Scientist: The target is the outer membrane lipoprotein Blc: MKIRRKTSLTAMTLLTALLHAGCAGVPDGVQVVAGFELDRYLGTWYEIARFDHSFERGMTNVTANYSMRDDGGVSVVNRGYDVRKDRWDDASGKAYFVGEPDVGQLKVSFFGPFYGGYNIIELDQNRYQYALVAGPDRGYLWILARSPKLDQDVLSALVNKAKNLNFPTDELIYVDHTAPK

The starting minibinder is: MKLDFEIEDFGLEELDEAEQEAVKKAFRYLKTAEEMKKRGIEVLEEMKENDEKAAKYMEQFDVEQVLGMLDFQLEGTIAGLFQNLKKVKSARQ

Predicted complex (target, then binder):
Amino acid sequence: MKIRRKTSLTAMTLLTALLHAGCAGVPDGVQVVAGFELDRYLGTWYEIARFDHSFERGMTNVTANYSMRDDGGVSVVNRGYDVRKDRWDDASGKAYFVGEPDVGQLKVSFFGPFYGGYNIIELDQNRYQYALVAGPDRGYLWILARSPKLDQDVLSALVNKAKNLNFPTDELIYVDHTAPK
Amino acid sequence: MKLDFEIEDFGLEELDEAEQEAVKKAFRYLKTAEEMKKRGIEVLEEMKENDEKAAKYMEQFDVEQVLGMLDFQLEGTIAGLFQNLKKVKSARQ
């Protein structure tokens, strides 16, 4: 394919944008948190609620652990108990900021060169005890907490925020964190 | 997973011919990846039906979980491409 010099410069800019590795997506009309401090976000989070997707379908006791990578990114280890298989499963991945490190917009990959969006849209700024996370579109949402049980008033507020942002909150699965048998 | 958009959703008529070809090429690769995933699932299911050792070994893998994660990542990439295209169009104004 021949590219004319004038359209070449414009076409190369567009092609670069389209081929930019790690494009991840954020739902339209959703605002990610500012003032984000990654060091306070590291460690273990319990998944309080999710939308159903095959990568964690049927799982209980779901947690995510975040730690620093040598390359400045974030190591991700998701762990859950698969009730159908009567076993624990884990998945390891990596995450990086999409933009500035004080903005709660990240991208996550578990394999290959493709990333999904990890967008923190609500966060306990005082103590980092809970978070509301949206994926690349409104079909992906998680409620995370530092403990397996979240205060009901806080949970209701997070669900209402998601509902007001047009997430299908009636479809939320609330995760069981009692000991598996 | 099914890609939930058509290339015409990008408003290609506002782009010059070189830009349109770049967008079309990128989307052909994404559609090819979707077809390769579908074919891979079919091959794995065929092996499970026709090879007892393979079926037993494959029960240790959660293929559905892995493919669901790939869907999440591909949907993120597609959404990001749409958003980057919108930024480029705005910057040219």

What is the site like?

Colleague: The binder's third helix lies along target loops bearing Phe55, Phe111 and Phe114. Nearby on the target are a leucine-rich helix and a charged patch around Lys85 and Asp89. All structures and binding outcomes here are computed, not measured.

Scientist: Replaced residues are the binder's, and the residues they touch are the target's. What about phenylalanine in place of both Leu15, which grazes Leu14, and Val66, which rests against Phe111?

Colleague: Predicted binding is essentially unchanged, so the start remains the incumbent, the design to beat. The rings meet those same partners, apparently adding bulk without advantage.

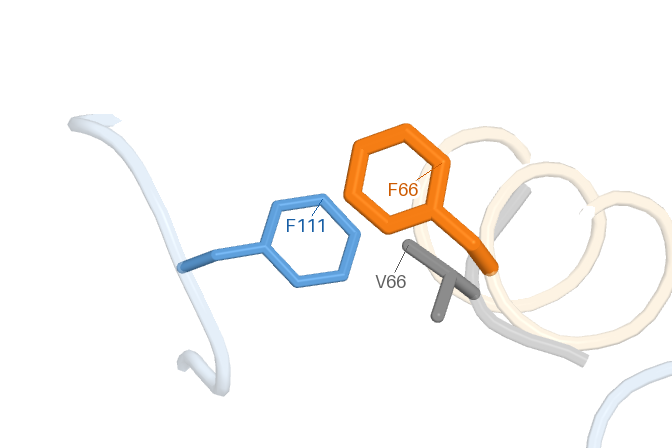
Phenylalanine in place of Val66 beside the target's Phe111, with the old side chain gray, the new one orange and target residues blue. The close-ups each come from a single predicted structure, whose polar contacts are dashed; the text goes by what most predictions agree on, which may be fewer bonds.

Scientist: Take lysine in place of Glu19, glutamine in place of Gly76 and glycine in place of Thr77. Glu19 lies against Thr10, Ala11 and Leu14, and Gly76 skims Tyr115, Gly116 and Gly117. Thr77 touches Phe114 and shares a backbone hydrogen bond with Tyr115.

Colleague: Predicted affinity falls sharply, and no reliable complex emerges. Glutamine may crowd a tight spot and glycine may loosen the helix, but the effects cannot be separated.

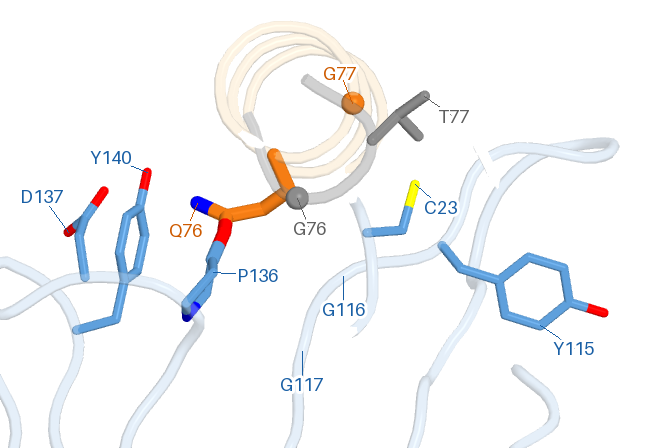
Glutamine in place of Gly76 and glycine in place of Thr77, near the target's Tyr115, Gly116 and Gly117.

Scientist: And aspartate in place of Gly68, which brushes Ser54 and Phe55, with glutamate in place of Gln83, which touches Gly25 and hydrogen-bonds to Val26's backbone?

Colleague: Predicted binding is reduced, and the binder's placement is uncertain. Aspartate may not fit, or glutamate may miss the amide's ability to donate a hydrogen bond.

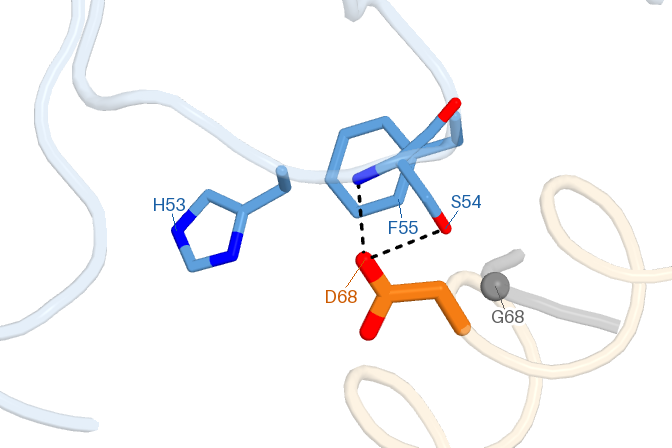
Aspartate in place of Gly68, beside the target's Ser54 and Phe55.

Scientist: Consider glycine in place of Gln60, phenylalanine in place of Leu70 and histidine in place of Asp71. The originals make a backbone hydrogen bond to Arg87, sit against Phe111 and graze Tyr140, respectively.

Colleague: Predicted affinity decreases. With no trustworthy arrangement to inspect, contacts cannot explain why.

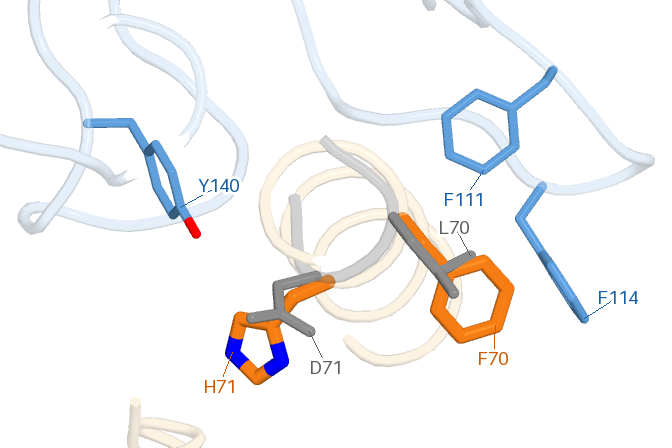
Phenylalanine in place of Leu70 and histidine in place of Asp71, with the target's Phe111, Phe114 and Tyr140.

Scientist: What about leucine in place of Ala22, lysine in place of Glu64 and methionine in place of Phe72? Ala22 touches Leu15, Glu64 has a backbone hydrogen bond with Ser54, and Phe72 nestles against Gly116, Pro136 and Tyr140.

Colleague: Predicted binding is greatly reduced, with no dependable docking. Losing a flat ring could hurt, as could putting lysine near the target's arginines.

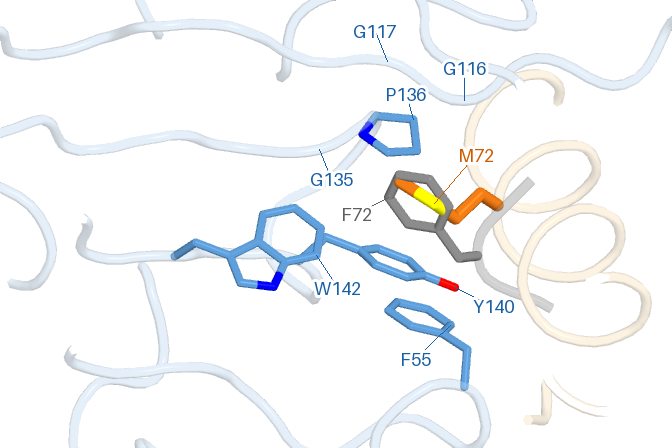
Methionine in place of Phe72, among the target's Gly116, Pro136 and Tyr140.

Scientist: Suppose we put alanine in place of Thr77, that neighbor of Phe114 and Tyr115, and valine in place of Ala79, which just reaches Gly25 and Pro136.

Colleague: Predicted affinity rises, and this variant becomes the incumbent. Ala77 keeps the Phe114 contact without the Tyr115 hydrogen bond, while Val79 settles against Gly25. Alanine's preference for helices and valine's extra surface could both contribute.

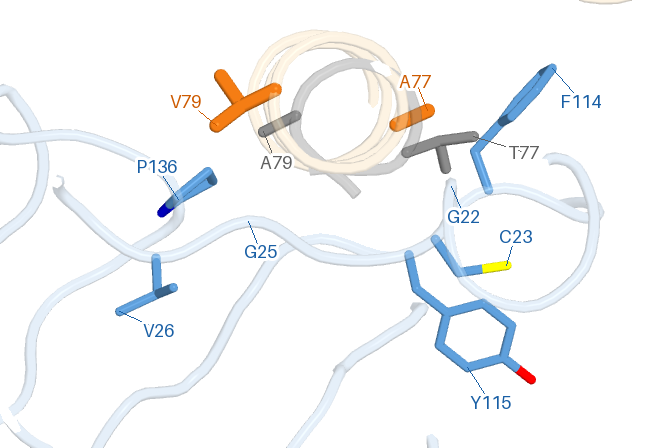
Alanine in place of Thr77 and valine in place of Ala79, with the target's Phe114, Tyr115 and Gly25.

Scientist: How does leucine fare in place of both Glu19, now against Thr10 and Leu14, and Ala33, against Phe114?

Colleague: There is no appreciable change in predicted binding, so the incumbent stays. Leu19 retains only Leu14, and Leu33 hardly reaches Phe114. Larger nonpolar groups seem to find no better fit here.

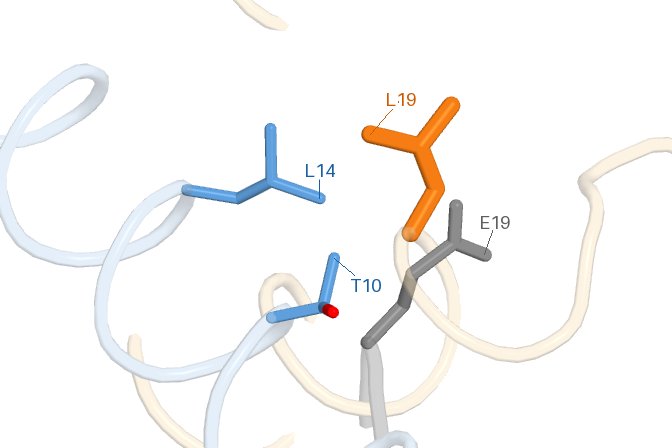
Leucine in place of Glu19, beside the target's Thr10 and Leu14.

Scientist: Then isoleucine in place of Val66, at Phe111, and methionine in place of Leu81, at Leu18?

Colleague: Predicted binding is improved, and both carry forward. Each keeps its partner, and Met81 adds a backbone hydrogen bond with Gly22. The binder's Glu64 also gains a salt bridge to the target's Arg57. Shape may matter more than size, since phenylalanine at 66 brings no evident benefit.

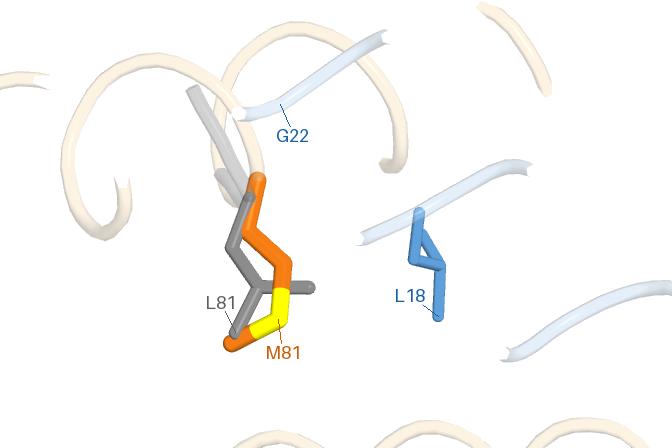
Methionine in place of Leu81, with the target's Leu18 and Gly22.

Scientist: Take serine in place of Gln73 and phenylalanine in place of Leu74. Gln73 hydrogen-bonds to Ser109 and the backbone of Phe110, Phe111 and Phe114, while Leu74 leans on Phe114.

Colleague: Predicted affinity falls steeply, and the binder has no convincing position. Serine is probably too short to reproduce that network, though the new ring might also crowd the loop.

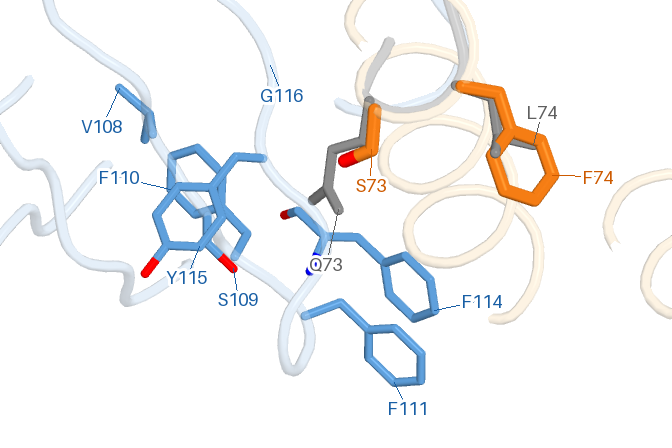
Serine in place of Gln73 and phenylalanine in place of Leu74, along the target's Ser109 to Phe114 segment.

Scientist: What of phenylalanine in place of Tyr29, aspartate in place of Gln65 and isoleucine in place of Val79? Tyr29 grazes Leu19 and Phe114, Gln65 touches Phe55, and Val79 touches Gly25.

Colleague: This variant's predicted affinity decreases. Phe29 sits closer against its partners and Ile79 extends to Pro136 and Asp137. However, Asp65, still at Phe55, lies near Asp89, and the binder's Glu64 loses a salt bridge to the target's Arg84. Unfavorable charges may outweigh the added packing.

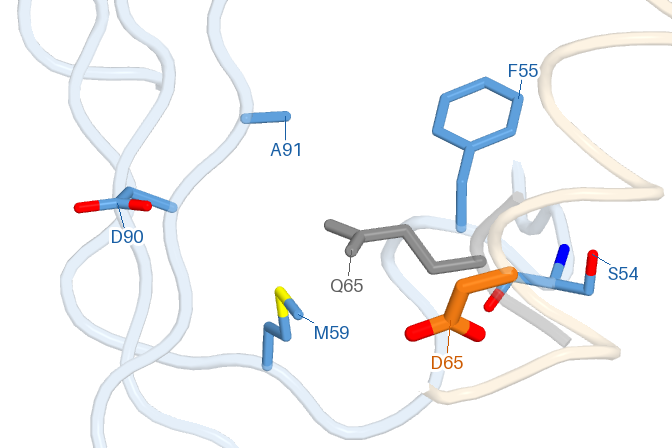
Aspartate in place of Gln65, near the target's Ser54 and Phe55.

Scientist: Now asparagine in place of Asp62, and phenylalanine in place of both Met69 and Met81. Asp62 pairs with Lys85 but sits near Asp82 and Asp89. Met69 contacts Phe55, Ala91, Phe110 and Phe111, and Met81 has Leu18 and the Gly22 bond.

Colleague: Predicted affinity increases substantially, giving a new incumbent. Asn62 hydrogen-bonds to Lys85 and Asp89, Phe69 keeps the same neighbors, and Phe81 keeps Leu18 but loses the Gly22 bond. Relief of repulsion and a ring among rings are plausible reasons, though no replacement is tested alone.

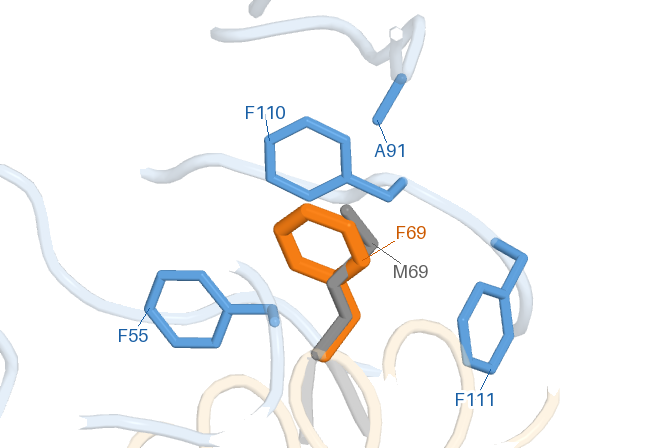
Phenylalanine in place of Met69, among the target's Phe55, Ala91, Phe110 and Phe111.

Scientist: And glutamate in place of Gln60, now only brushing Arg87, with leucine in place of Val88, which touches Leu14?

Colleague: Predicted binding is about level, and neither is kept. Glu60 makes a backbone hydrogen bond to Arg87, while Leu88 has no consistent partner. The changes may offset each other, or both matter little.

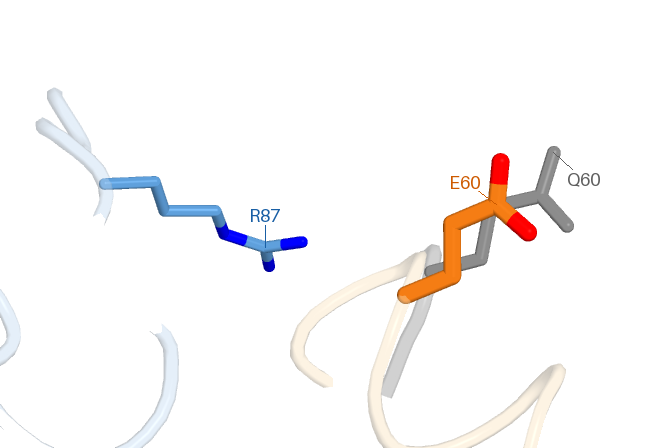
Glutamate in place of Gln60, beside the target's Arg87.

Scientist: Consider glutamate in place of both Ala18 and Asn84, with alanine in place of Lys25. Ala18 skims Ala11, Asn84 skims Ala17, Leu18, Ala21 and Cys23, and Lys25 lies on Leu15.

Colleague: The incumbent stands, with predicted binding effectively unchanged. Glu18 reaches Thr7 and hydrogen-bonds to Ser8's backbone, Glu84 rests on Ala17 and Leu18, and Ala25 loses contact. Trading contacts along this target helix seems to matter little.

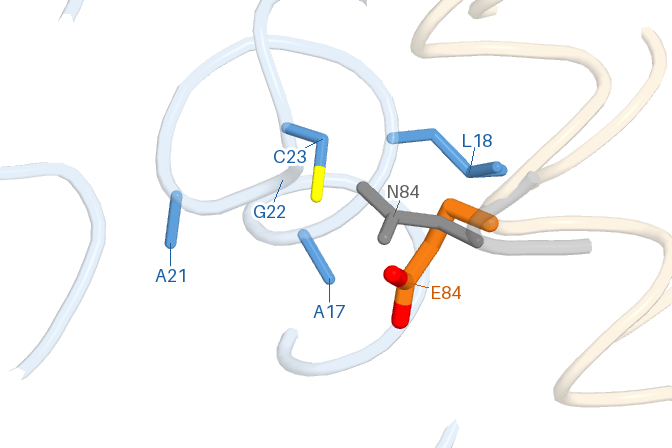
Glutamate in place of Asn84, near the target's Ala17, Leu18 and Ala21.

Scientist: What about glycine in place of Ala77, against Phe114, with leucine again in place of Val88, against Leu14?

Colleague: Predicted binding is severely reduced. Leu88 touches Leu14, but Gly77 only skims Phe114, and the binder's Asn62 loses its hydrogen bonds to the target's Lys85 and Asp89. Since Leu88 is tolerated with Glu60, glycine is the likelier cause, removing a methyl contact and weakening the helix. That fits the other glycine variant at 77.

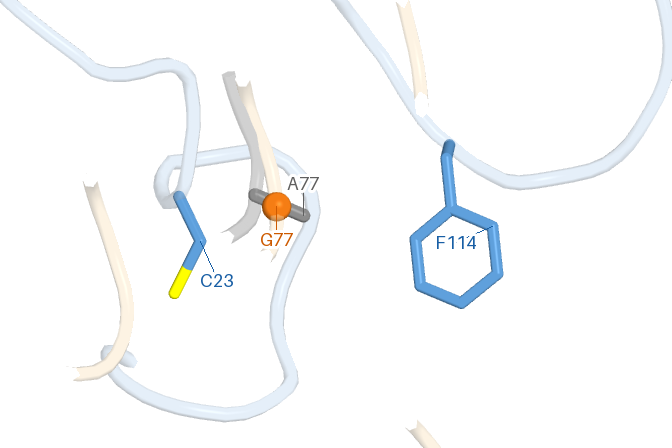
Glycine in place of Ala77, with the target's Cys23 and Phe114.

Scientist: Take glutamate in place of Ala18, near Ala11, serine in place of Glu75 and glutamine in place of Phe82. Glu75 lies against Pro136 and the like-charged Asp137, while Phe82 has no regular target partner.

Colleague: Predicted affinity falls. Glu18 hydrogen-bonds to Thr7 and Ser8, Ser75 keeps Pro136 and hydrogen-bonds to Asp137, and Gln82 stays clear of the target. These contacts don't explain the decline. Glu18 is tolerated in another variant, so perhaps serine weakens the helix or Phe82 supports the binder's fold.

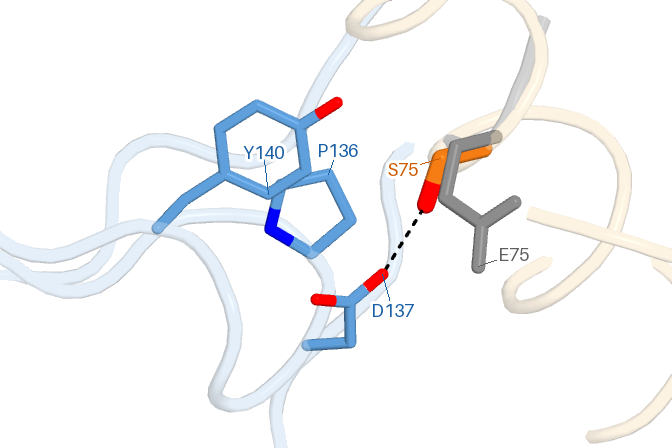
Serine in place of Glu75, beside the target's Pro136, Asp137 and Tyr140.

Scientist: Which design comes out best overall?

Colleague: The one carrying Asn62, Ile66, Phe69, Ala77, Val79 and Phe81. Its modelled interface is confident, and predicted binding is greatly improved over the start: MKLDFEIEDFGLEELDEAEQEAVKKAFRYLKTAEEMKKRGIEVLEEMKENDEKAAKYMEQFNVEQILGFLDFQLEGAIVGFFQNLKKVKSARQ

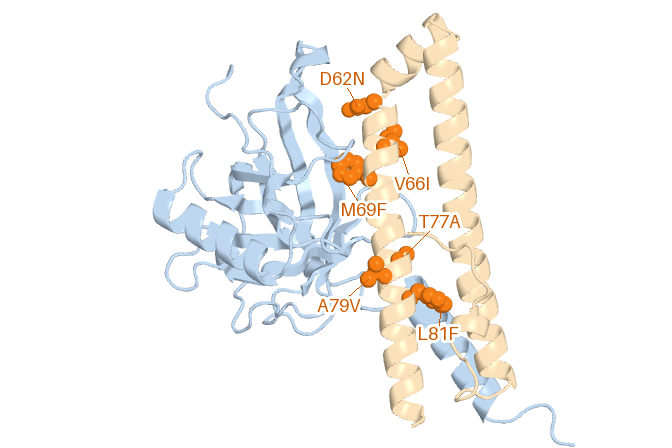
The final complex, with the target pale blue, the binder pale orange and side chains that differ from the start as orange spheres.

Scientist: So what does this target want from a binder?

Colleague: The predictions favor a stable helix with nonpolar side chains against the target's aromatic loops. On the binder, that means Ile66, Phe69 and Leu70 at the target's Phe111, Leu74 and Ala77 at its Phe114, and Phe72 at its Pro136 and Tyr140. Val79 and Phe81 extend the contact to the target's Gly25 and Leu18.

Polar positions need matched partners: the binder's Gln73 for the target's loop backbone, neutral Asn62 for its Lys85 and Asp89, and acidic Glu64 for its Arg57 and Arg84.

The predictions argue for keeping glycine at binder positions 68 and 76, and against glycine at 77, shortening Gln73, reversing the charge at 64 or placing acids near the target's Asp89. Because replacements come in groups, each individual preference remains an inference.